# Mutating a minibinder against archaeal cytidylate kinase

The target is cytidylate kinase from Archaea.

Target sequence: MIITISGMPGSGKSTVGRMLARHLKMKYYCIGDMRRKMADDLGMNLAEFNKLGEKEDFTDRQVDEFQEKLGRKEDNFVIVGRTSYHFIPHSVKIFLDVNLEEGARRIFSQKRENENFKSLQDAIESIKLRDESDAKRYLKYYGINIADPKNFDLVIDTTHMPIEKIVDKIAGFVSRERSKDF

Starting binder: MKKKKKSKKKSSKKKRRALQMMVLRILKPAVMEMFAENLSDDDDDDEYGKERLKDLKEIFKEMLKEFEKEEKKQ

The two are predicted to dock like this:
């Protein structure tokens, strides 16, 4: 079984993905972490790397080719990424939604290196710009709407839900999907 | 000074191909770092880790081979 987790910024998708993978004894991959590391190796922040990707498709295309090949050669993993549902079509497809202000509040409070914001309003604006860039690139390169809830098998609003409860809900859902394979 | 640098399409294509190769070369370390983090958290089985590493290496070999084929078609 392969589980793909997409979601809005600040939805907790990376934390949920890591906890779910540990709970189910599955491998864990995160496209966002790969892209951040790639940007760092180029001497860029993630916003600059995404801006480059609006002009040149290969910064997205190579990561997406990796996802596709990974889905063909490996099994028993959770992968977190906004396009993973598309490139691994046989996955169980999860989307984690969150209210914009709550998502921004979560990101602002995390105080990550290279993502520290001066205010909550700066975090909100940064999230909007990132979301617009992602939507623009993926529509341009693949003709897909990554935010369409019809793309996914399970959509969870995380705005008022603790991480543990989100993990339990996904685990229960995929347990039922495993039973269908009999 | 020299505006012809902006108008040279051949130079722009070589620049793009060089950047594509650079992005491919940085993807491998990023994935391998993530694999190492997975091992340090949960991996008590050394044989399981070796099999996962083999699959990742094969994926990168295929991606590089495909990139080189596309370069020759240029």
């Amino acid at each position: 079984m392969i589980i793909t987790i997409s979601g809005m910024p600040g939805s907790g998708k990376s934390t949920v993905g890591r906890m779910l993978a540990r709970h189910l004894k599955m491998k864990y991959y995160c496209i966002g972490d790969m892209r951040r590391k790639m940007a760092d190796d180029l001497g860029m922040n993630l916003a600059e790397f995404n801006k480059l990707g609006e002009k040149e498709d290969f910064t997205d295309r190579q990561v997406d080719e990796f996802q596709e090949k990974l889905g063909r050669k490996e099994d028993n993993f959770v992968i977190v990424g906004r396009t993973s549902y598309h490139f691994i079509p046989h996955s169980v497809k999860i989307f984690l939604d969150v209210n914009l202000e709550e998502g921004a509040r979560r990101i602002f409070s995390q105080k990550r290196e290279n993502e520290n914001f001066k205010s909550l309003q700066d975090a909100i604006e940064s999230i909007k710009l990132r979301d617009e860039s992602d939507a623009k690139r993926y529509l341009k390169y693949y003709g897909i709407n990554i935010a369409d809830p019809k793309n996914f098998d399970l959509v969870i609003d995380t705005t008022h839900m603790p991480i543990e409860k989100i993990v339990d809900k996904i685990a229960g859902f995929v347990s039922r999907e495993r039973s269908k394979d009999f | 000074m020299k505006k012809k640098k902006k108008s040279k399409k051949k130079s722009s294509k070589k620049k793009r191909r060089a950047l594509q190769m650079m992005v491919l070369r940085i993807l491998k370390p990023a994935v391998m770092e993530m694999f190492a983090e997975n091992l340090s958290d949960d991996d008590d089985d050394d044989e399981y880790g070796k099999e996962r590493l083999k699959d990742l290496k094969e994926i990168f070999k295929e991606m590089l081979k495909e990139f080189e084929k596309e370069e020759k078609k240029q």

All structures and effects on binding are computed rather than measured, and each verdict reflects how a predictive model rates the interface.

## Step 1: p.Arg16Lys, p.Leu27Arg, p.Ile59Glu

This variant underperforms the starting binder in silico and cannot be placed reliably. Originally, binder Arg16 pairs with target Glu56 and Asp57, Leu27 lies against target Met38, Gln62 and Val63, and Ile59 meets target Phe66, Lys69, Leu70 and Lys73. Putting charges into these largely hydrophobic sites may be costly, although no mutation is isolated.

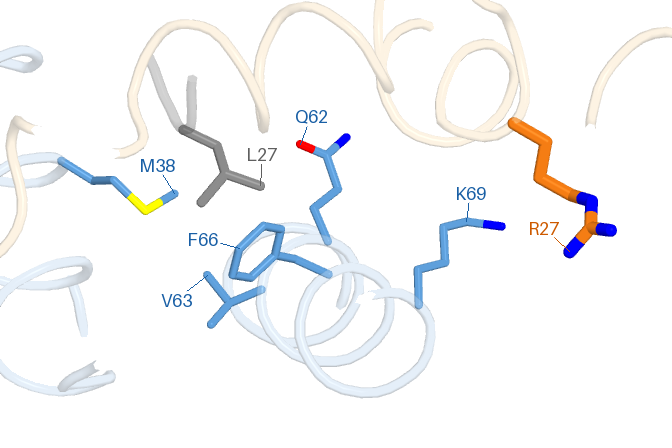
The p.Leu27Arg variant overlaid on the earlier pose near target Met38, Gln62 and Val63, with the old side chain gray, the new one orange and target residues blue. Only one of the repeated predictions is pictured each time, with dashes for its possible hydrogen bonds; the discussion ignores those that don't recur across predictions.

## Step 2: p.Lys69Glu

The charge reversal leaves the score essentially level. Neither side chain at binder position 69, in the second helix, keeps a target contact, which probably explains the indifference.

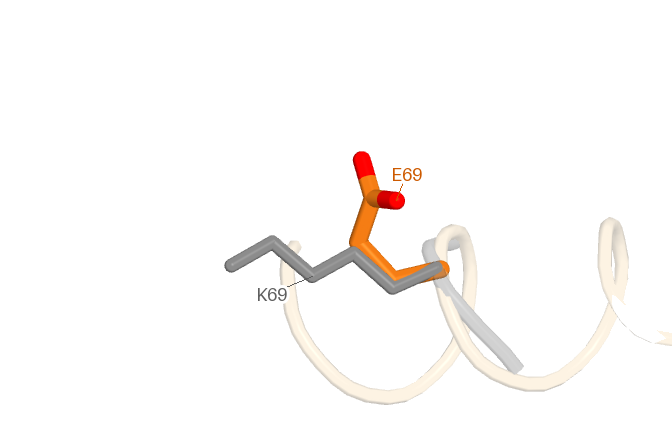
The p.Lys69Glu site, with no target residue near enough to draw.

## Step 3: p.Leu24Trp, p.Asp55Ser, p.Met63His

The combination is inferior by the score, and its pose is uncertain. In the starting binder, Leu24 touches target Gln62, while Met63 spreads across target Gln62, Glu65, Phe66 and Lys69. Rigid rings may fit these sites poorly, outweighing any relief from removing binder Asp55 beside the like-charged target Glu74.

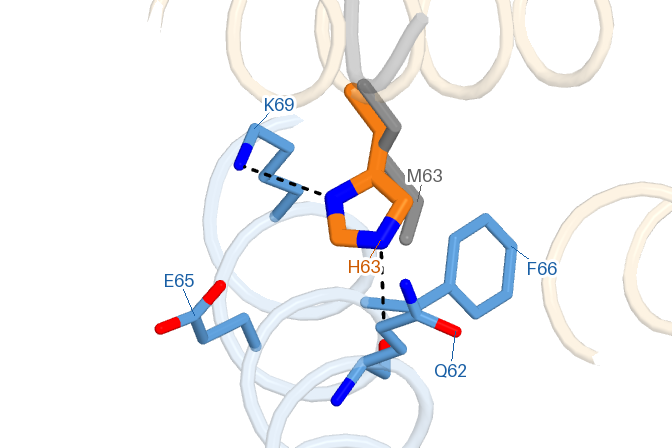
The p.Met63His mutation beside target Gln62, Glu65, Phe66 and Lys69.

## Step 4: p.Met34Gln

Glutamine outperforms methionine in silico, and this variant becomes the best design so far. The methionine, in the binder's first helix, rests on target Tyr29, Cys30, Asp33 and Met34. Glutamine keeps all but the Asp33 contact and hydrogen-bonds to the backbone of target Cys30. Its amide plausibly satisfies a polar group on the target strand that methionine could only cover. Elsewhere, binder Asn38 reaches target Lys27, and binder Arg52 forms a salt bridge with target Glu74.

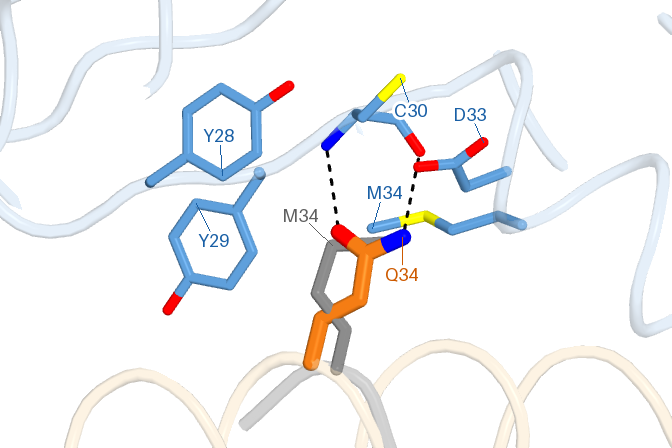
The p.Met34Gln mutation among target Tyr29, Cys30, Asp33 and Met34.

## Step 5: p.Gln20Val, p.Phe35Val, p.Ile59Val

With these valines, the design is far inferior by the score and has no dependable pose. Beforehand, binder Gln20 lies on target Phe58, Phe35 grazes target Tyr29, and Ile59 fills the site by target Phe66 and Leu70. Valine is shorter than each and favors helices less, so both packing and fold could suffer.

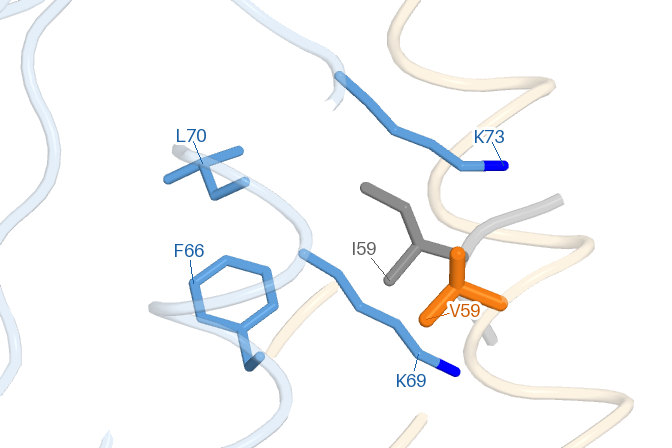
The p.Ile59Val mutation near target Phe66, Lys69, Leu70 and Lys73.

## Step 6: p.Asp41Glu

The longer acid performs on a par with the best design so far. Binder position 41, in the first helix, makes no lasting target contact either way. The bridge from binder Arg52 to target Glu74 disappears without evident cost.

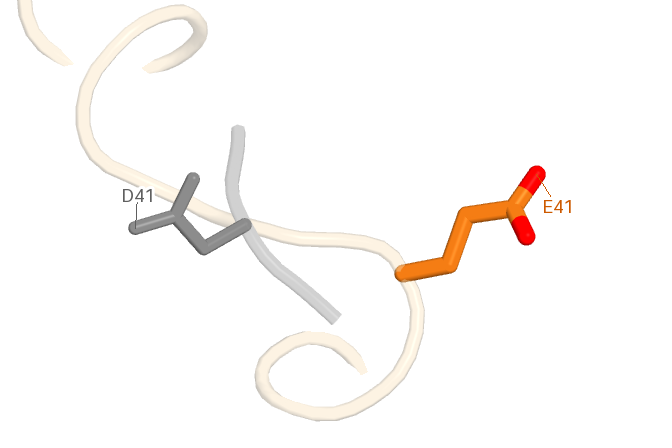
The p.Asp41Glu site, with the old binder overlaid on the new pose and no target residue within drawing range.

## Step 7: p.Gln20Lys

By the score, lysine ties with glutamine. Both lean on target Phe58 and hydrogen-bond to target Gln62 through the binder's backbone, an interaction that needs no particular side-chain tip. The binder's Arg52 bridge again lapses.

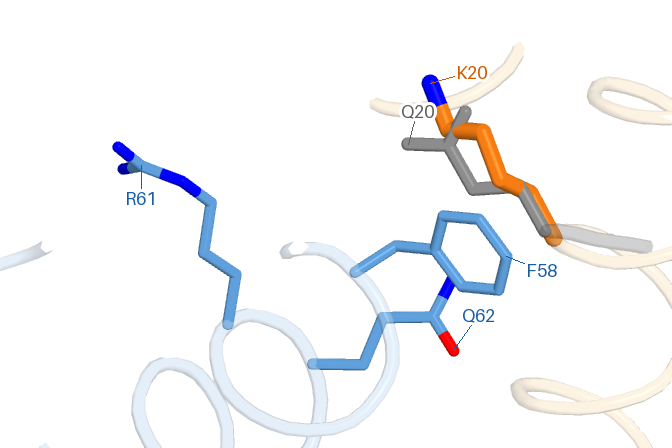
The p.Gln20Lys mutation beside target Phe58, Arg61 and Gln62.

## Step 8: p.Gln20Asn, p.Glu70Pro

This pair makes little difference in silico. Binder Asn20 preserves the glutamine's contacts. Proline, near the binder's C-terminus, removes the salt bridge from Glu70 to target Arg61, while binder Phe67 settles against target Gln62 and Glu65, perhaps in compensation.

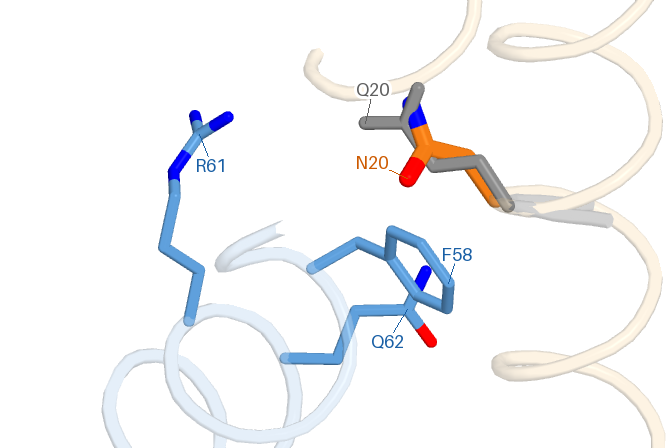
The p.Gln20Asn mutation beside target Phe58, Arg61 and Gln62.

## Step 9: p.Val23His, p.Leu24His

The double mutant underperforms by a wide margin in silico, with no trustworthy placement. Binder Val23 ordinarily nestles against target Phe58, Thr59 and Gln62, and the backbone of Leu24 bonds to that same Gln62. Adjacent polar rings may crowd this close approach.

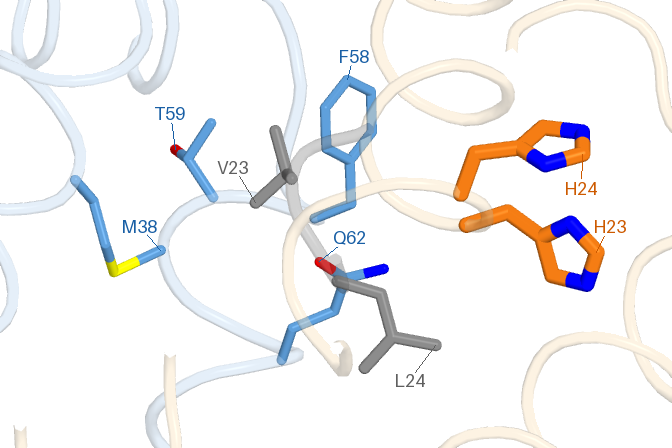
The p.Val23His, p.Leu24His variant overlaid on the earlier pose near target Phe58, Thr59 and Gln62.

## Step 10: p.Glu58Gln

Removing the charge leaves the score about unchanged. Binder residue 58 still lies against target Lys73 but loses its salt bridge, which suggests that this pairing adds little to predicted binding.

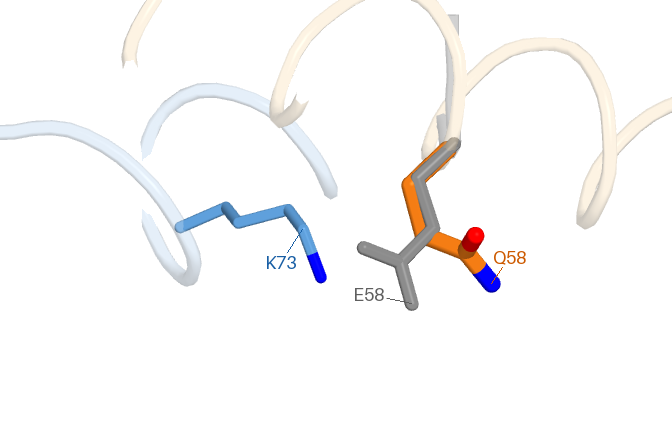
The p.Glu58Gln mutation next to target Lys73.

## Step 11: p.Val23Ser

Serine roughly matches valine in silico. It keeps the contact with target Phe58 and trades packing on target Thr59 and Gln62 for a hydrogen bond to Gln62. Given step 9, small size may matter more than hydrophobicity at binder position 23, though that histidine was never tested alone.

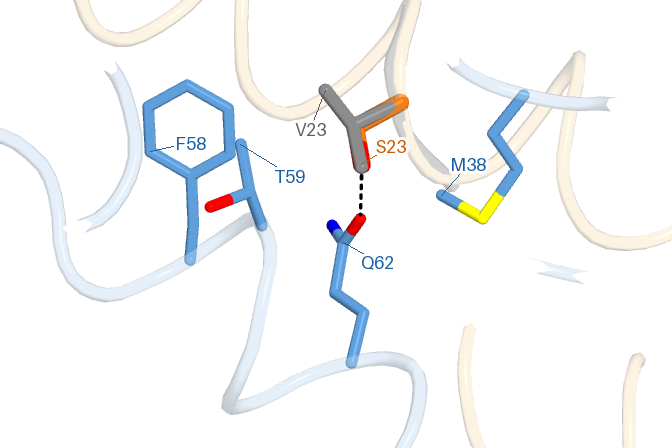
The p.Val23Ser mutation near target Phe58, Thr59 and Gln62.

## Step 12: p.Gln20Lys, p.Asp41Glu, p.Asp42Thr

Together these mutations are superior by the score, and all are carried forward. Binder Lys20 retains the glutamine's contacts, Glu41 now forms a salt bridge with target Arg22, and position 42 stays clear of the target. The binder's Arg52 bridge is lost. Since the first two mutations are neutral individually, the threonine or the combination may be responsible, possibly by positioning Glu41.

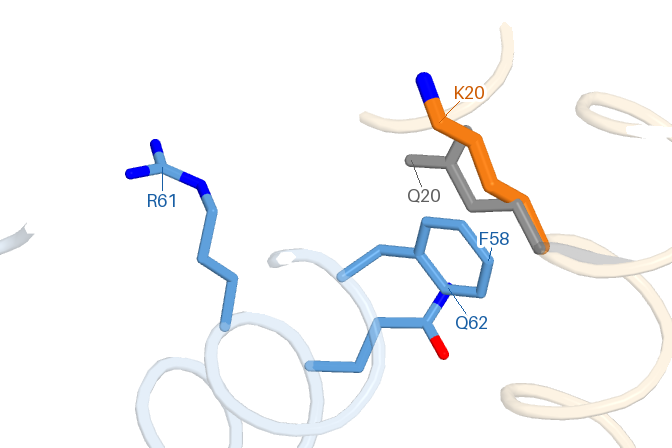
The p.Gln20Lys mutation with target Phe58, Arg61 and Gln62.

## Step 13: p.Pro29Asp, p.Glu66Asp

The pair outperforms the best design so far in silico and replaces it. Binder position 29 goes from brushing target Asp41 to brushing target Lys37. Binder Asp66, like the glutamate, pairs with target Lys69 while sitting near the like-charged target Glu65. These contacts hardly explain the gain. Removing a proline could steady the first helix, but that remains an inference.

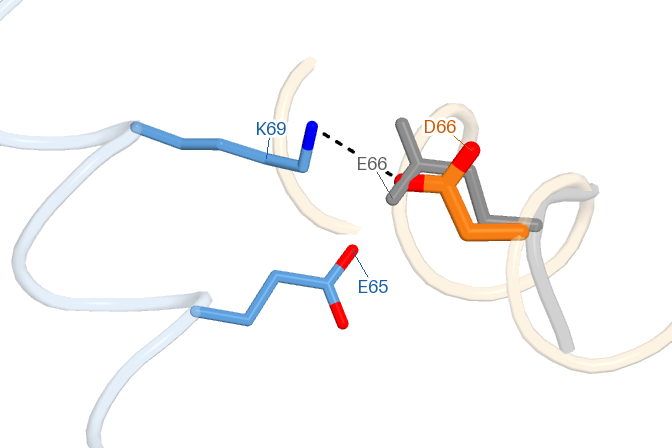
The p.Glu66Asp mutation near target Glu65 and Lys69.

## Step 14: p.Ile26Val, p.Ala30Met, p.Glu37Phe

Here the result is markedly inferior by the score. Shortened binder residue 26 leaves target Leu42 and meets target Lys37. Met30 touches target Met34 and Lys37, as alanine did, and Phe37 only skims target Arg18. Meanwhile, binder Leu27 loses target Met38, and binder Val31 loses target Met34. The altered side-chain volumes appear to shift the first helix on its hydrophobic bed.

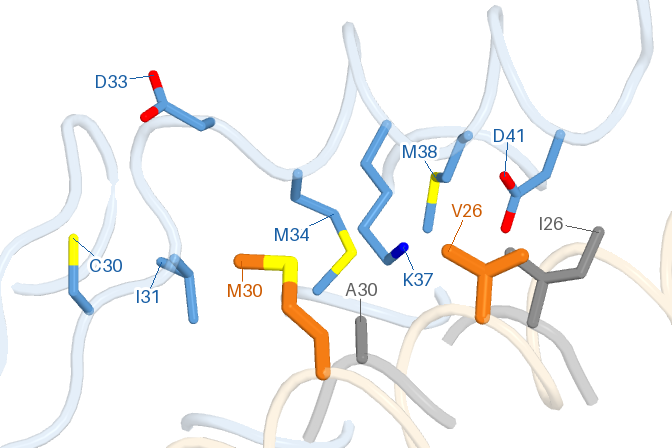
The p.Ile26Val and p.Ala30Met mutations near target Met34, Lys37, Met38 and Asp41.

## Step 15: p.Leu24Ile, p.Phe35Arg, p.Ile59Arg

In silico, this variant underperforms severely. Binder Ile24 still touches target Gln62, but the backbone hydrogen bonds from positions 20 and 24 vanish. Arg35 gains packing on target Tyr29 and a salt bridge with target Glu74, whereas Arg59 gives up all the isoleucine's contacts. Binder Phe60 now meets target Leu42, suggesting a displaced second helix. Arginine plausibly suits the site by target Phe66, Lys69 and Lys73 poorly, as it is both hydrophobic and flanked by positive charge.

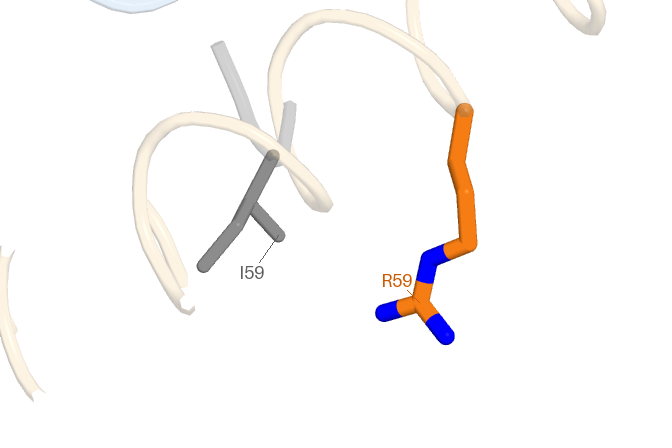
The p.Ile59Arg site, with the old binder overlaid on the new pose and no target residue close enough to show.

## Step 16: p.Asp29Tyr, p.Asp66Tyr

The tyrosines are inferior by the score. Binder position 29 still only grazes target Lys37. Tyr66 packs against target Phe66 and Lys69 but forfeits the salt bridge to the latter, and binder Tyr48 loses its hydrogen bond to target Lys27. The added packing apparently fails to repay the lost polar interactions.

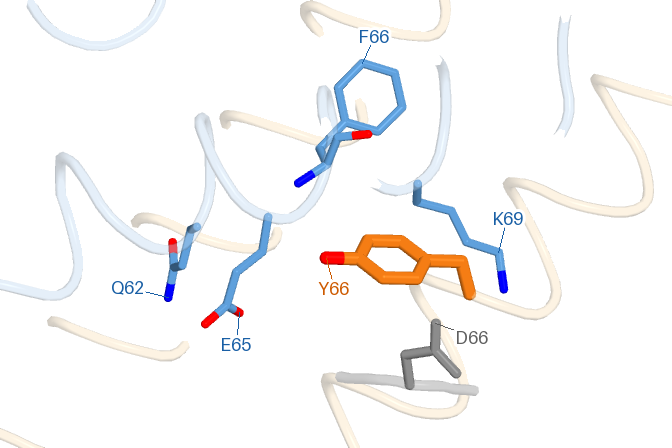
The p.Asp66Tyr mutation near target Glu65, Phe66 and Lys69, with the old binder overlaid on the new pose.

## The final design

The overall best comes from step 13 and carries p.Gln20Lys, p.Pro29Asp, p.Met34Gln, p.Asp41Glu, p.Asp42Thr and p.Glu66Asp. It far outperforms the starting binder in silico, with a confidently predicted interface.

Final binder: MKKKKKSKKKSSKKKRRALKMMVLRILKDAVMEQFAENLSETDDDDEYGKERLKDLKEIFKEMLKDFEKEEKKQ

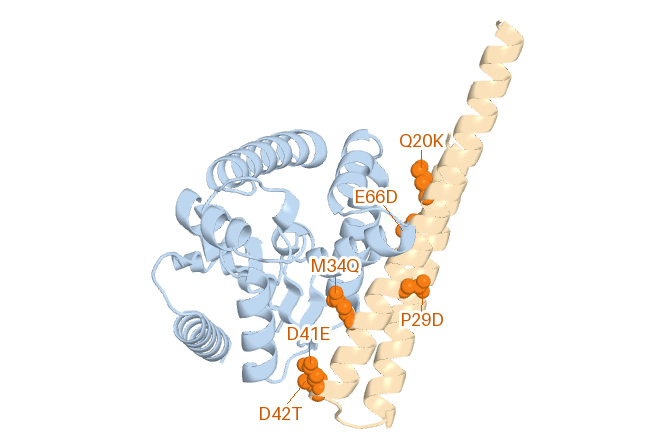
The final complex, with the target pale blue, the binder pale orange and side chains that differ from the start as orange spheres.

## What the target wants

The predictions favor a hydrophobic core spanning both binder helices. Ile26, Leu27, Ala30 and Val31 cover the patch formed by target Met34, Met38, Leu42 and Phe66, while binder Leu56, Ile59, Phe60 and Met63 surround that phenylalanine. Near target Phe58 and Gln62, the models favor keeping Leu24 and a small residue at 23, and accept glutamine, lysine or asparagine at 20.

Around this core, the clearest predicted gain comes from binder Gln34 bonding to the target's Cys30 backbone. The best design also places acids at binder positions 41 and 66, facing target Arg22 and Lys69, although the salt bridges from positions 52 and 58 appear dispensable.

The predictions disfavor variants with charges at binder positions 27 or 59, rings at 23, 24 or 63, resized side chains at 26 and 30, valines at 20, 35 and 59, or tyrosines at 29 and 66. Each warning comes from combined mutations, so the individual costs remain uncertain.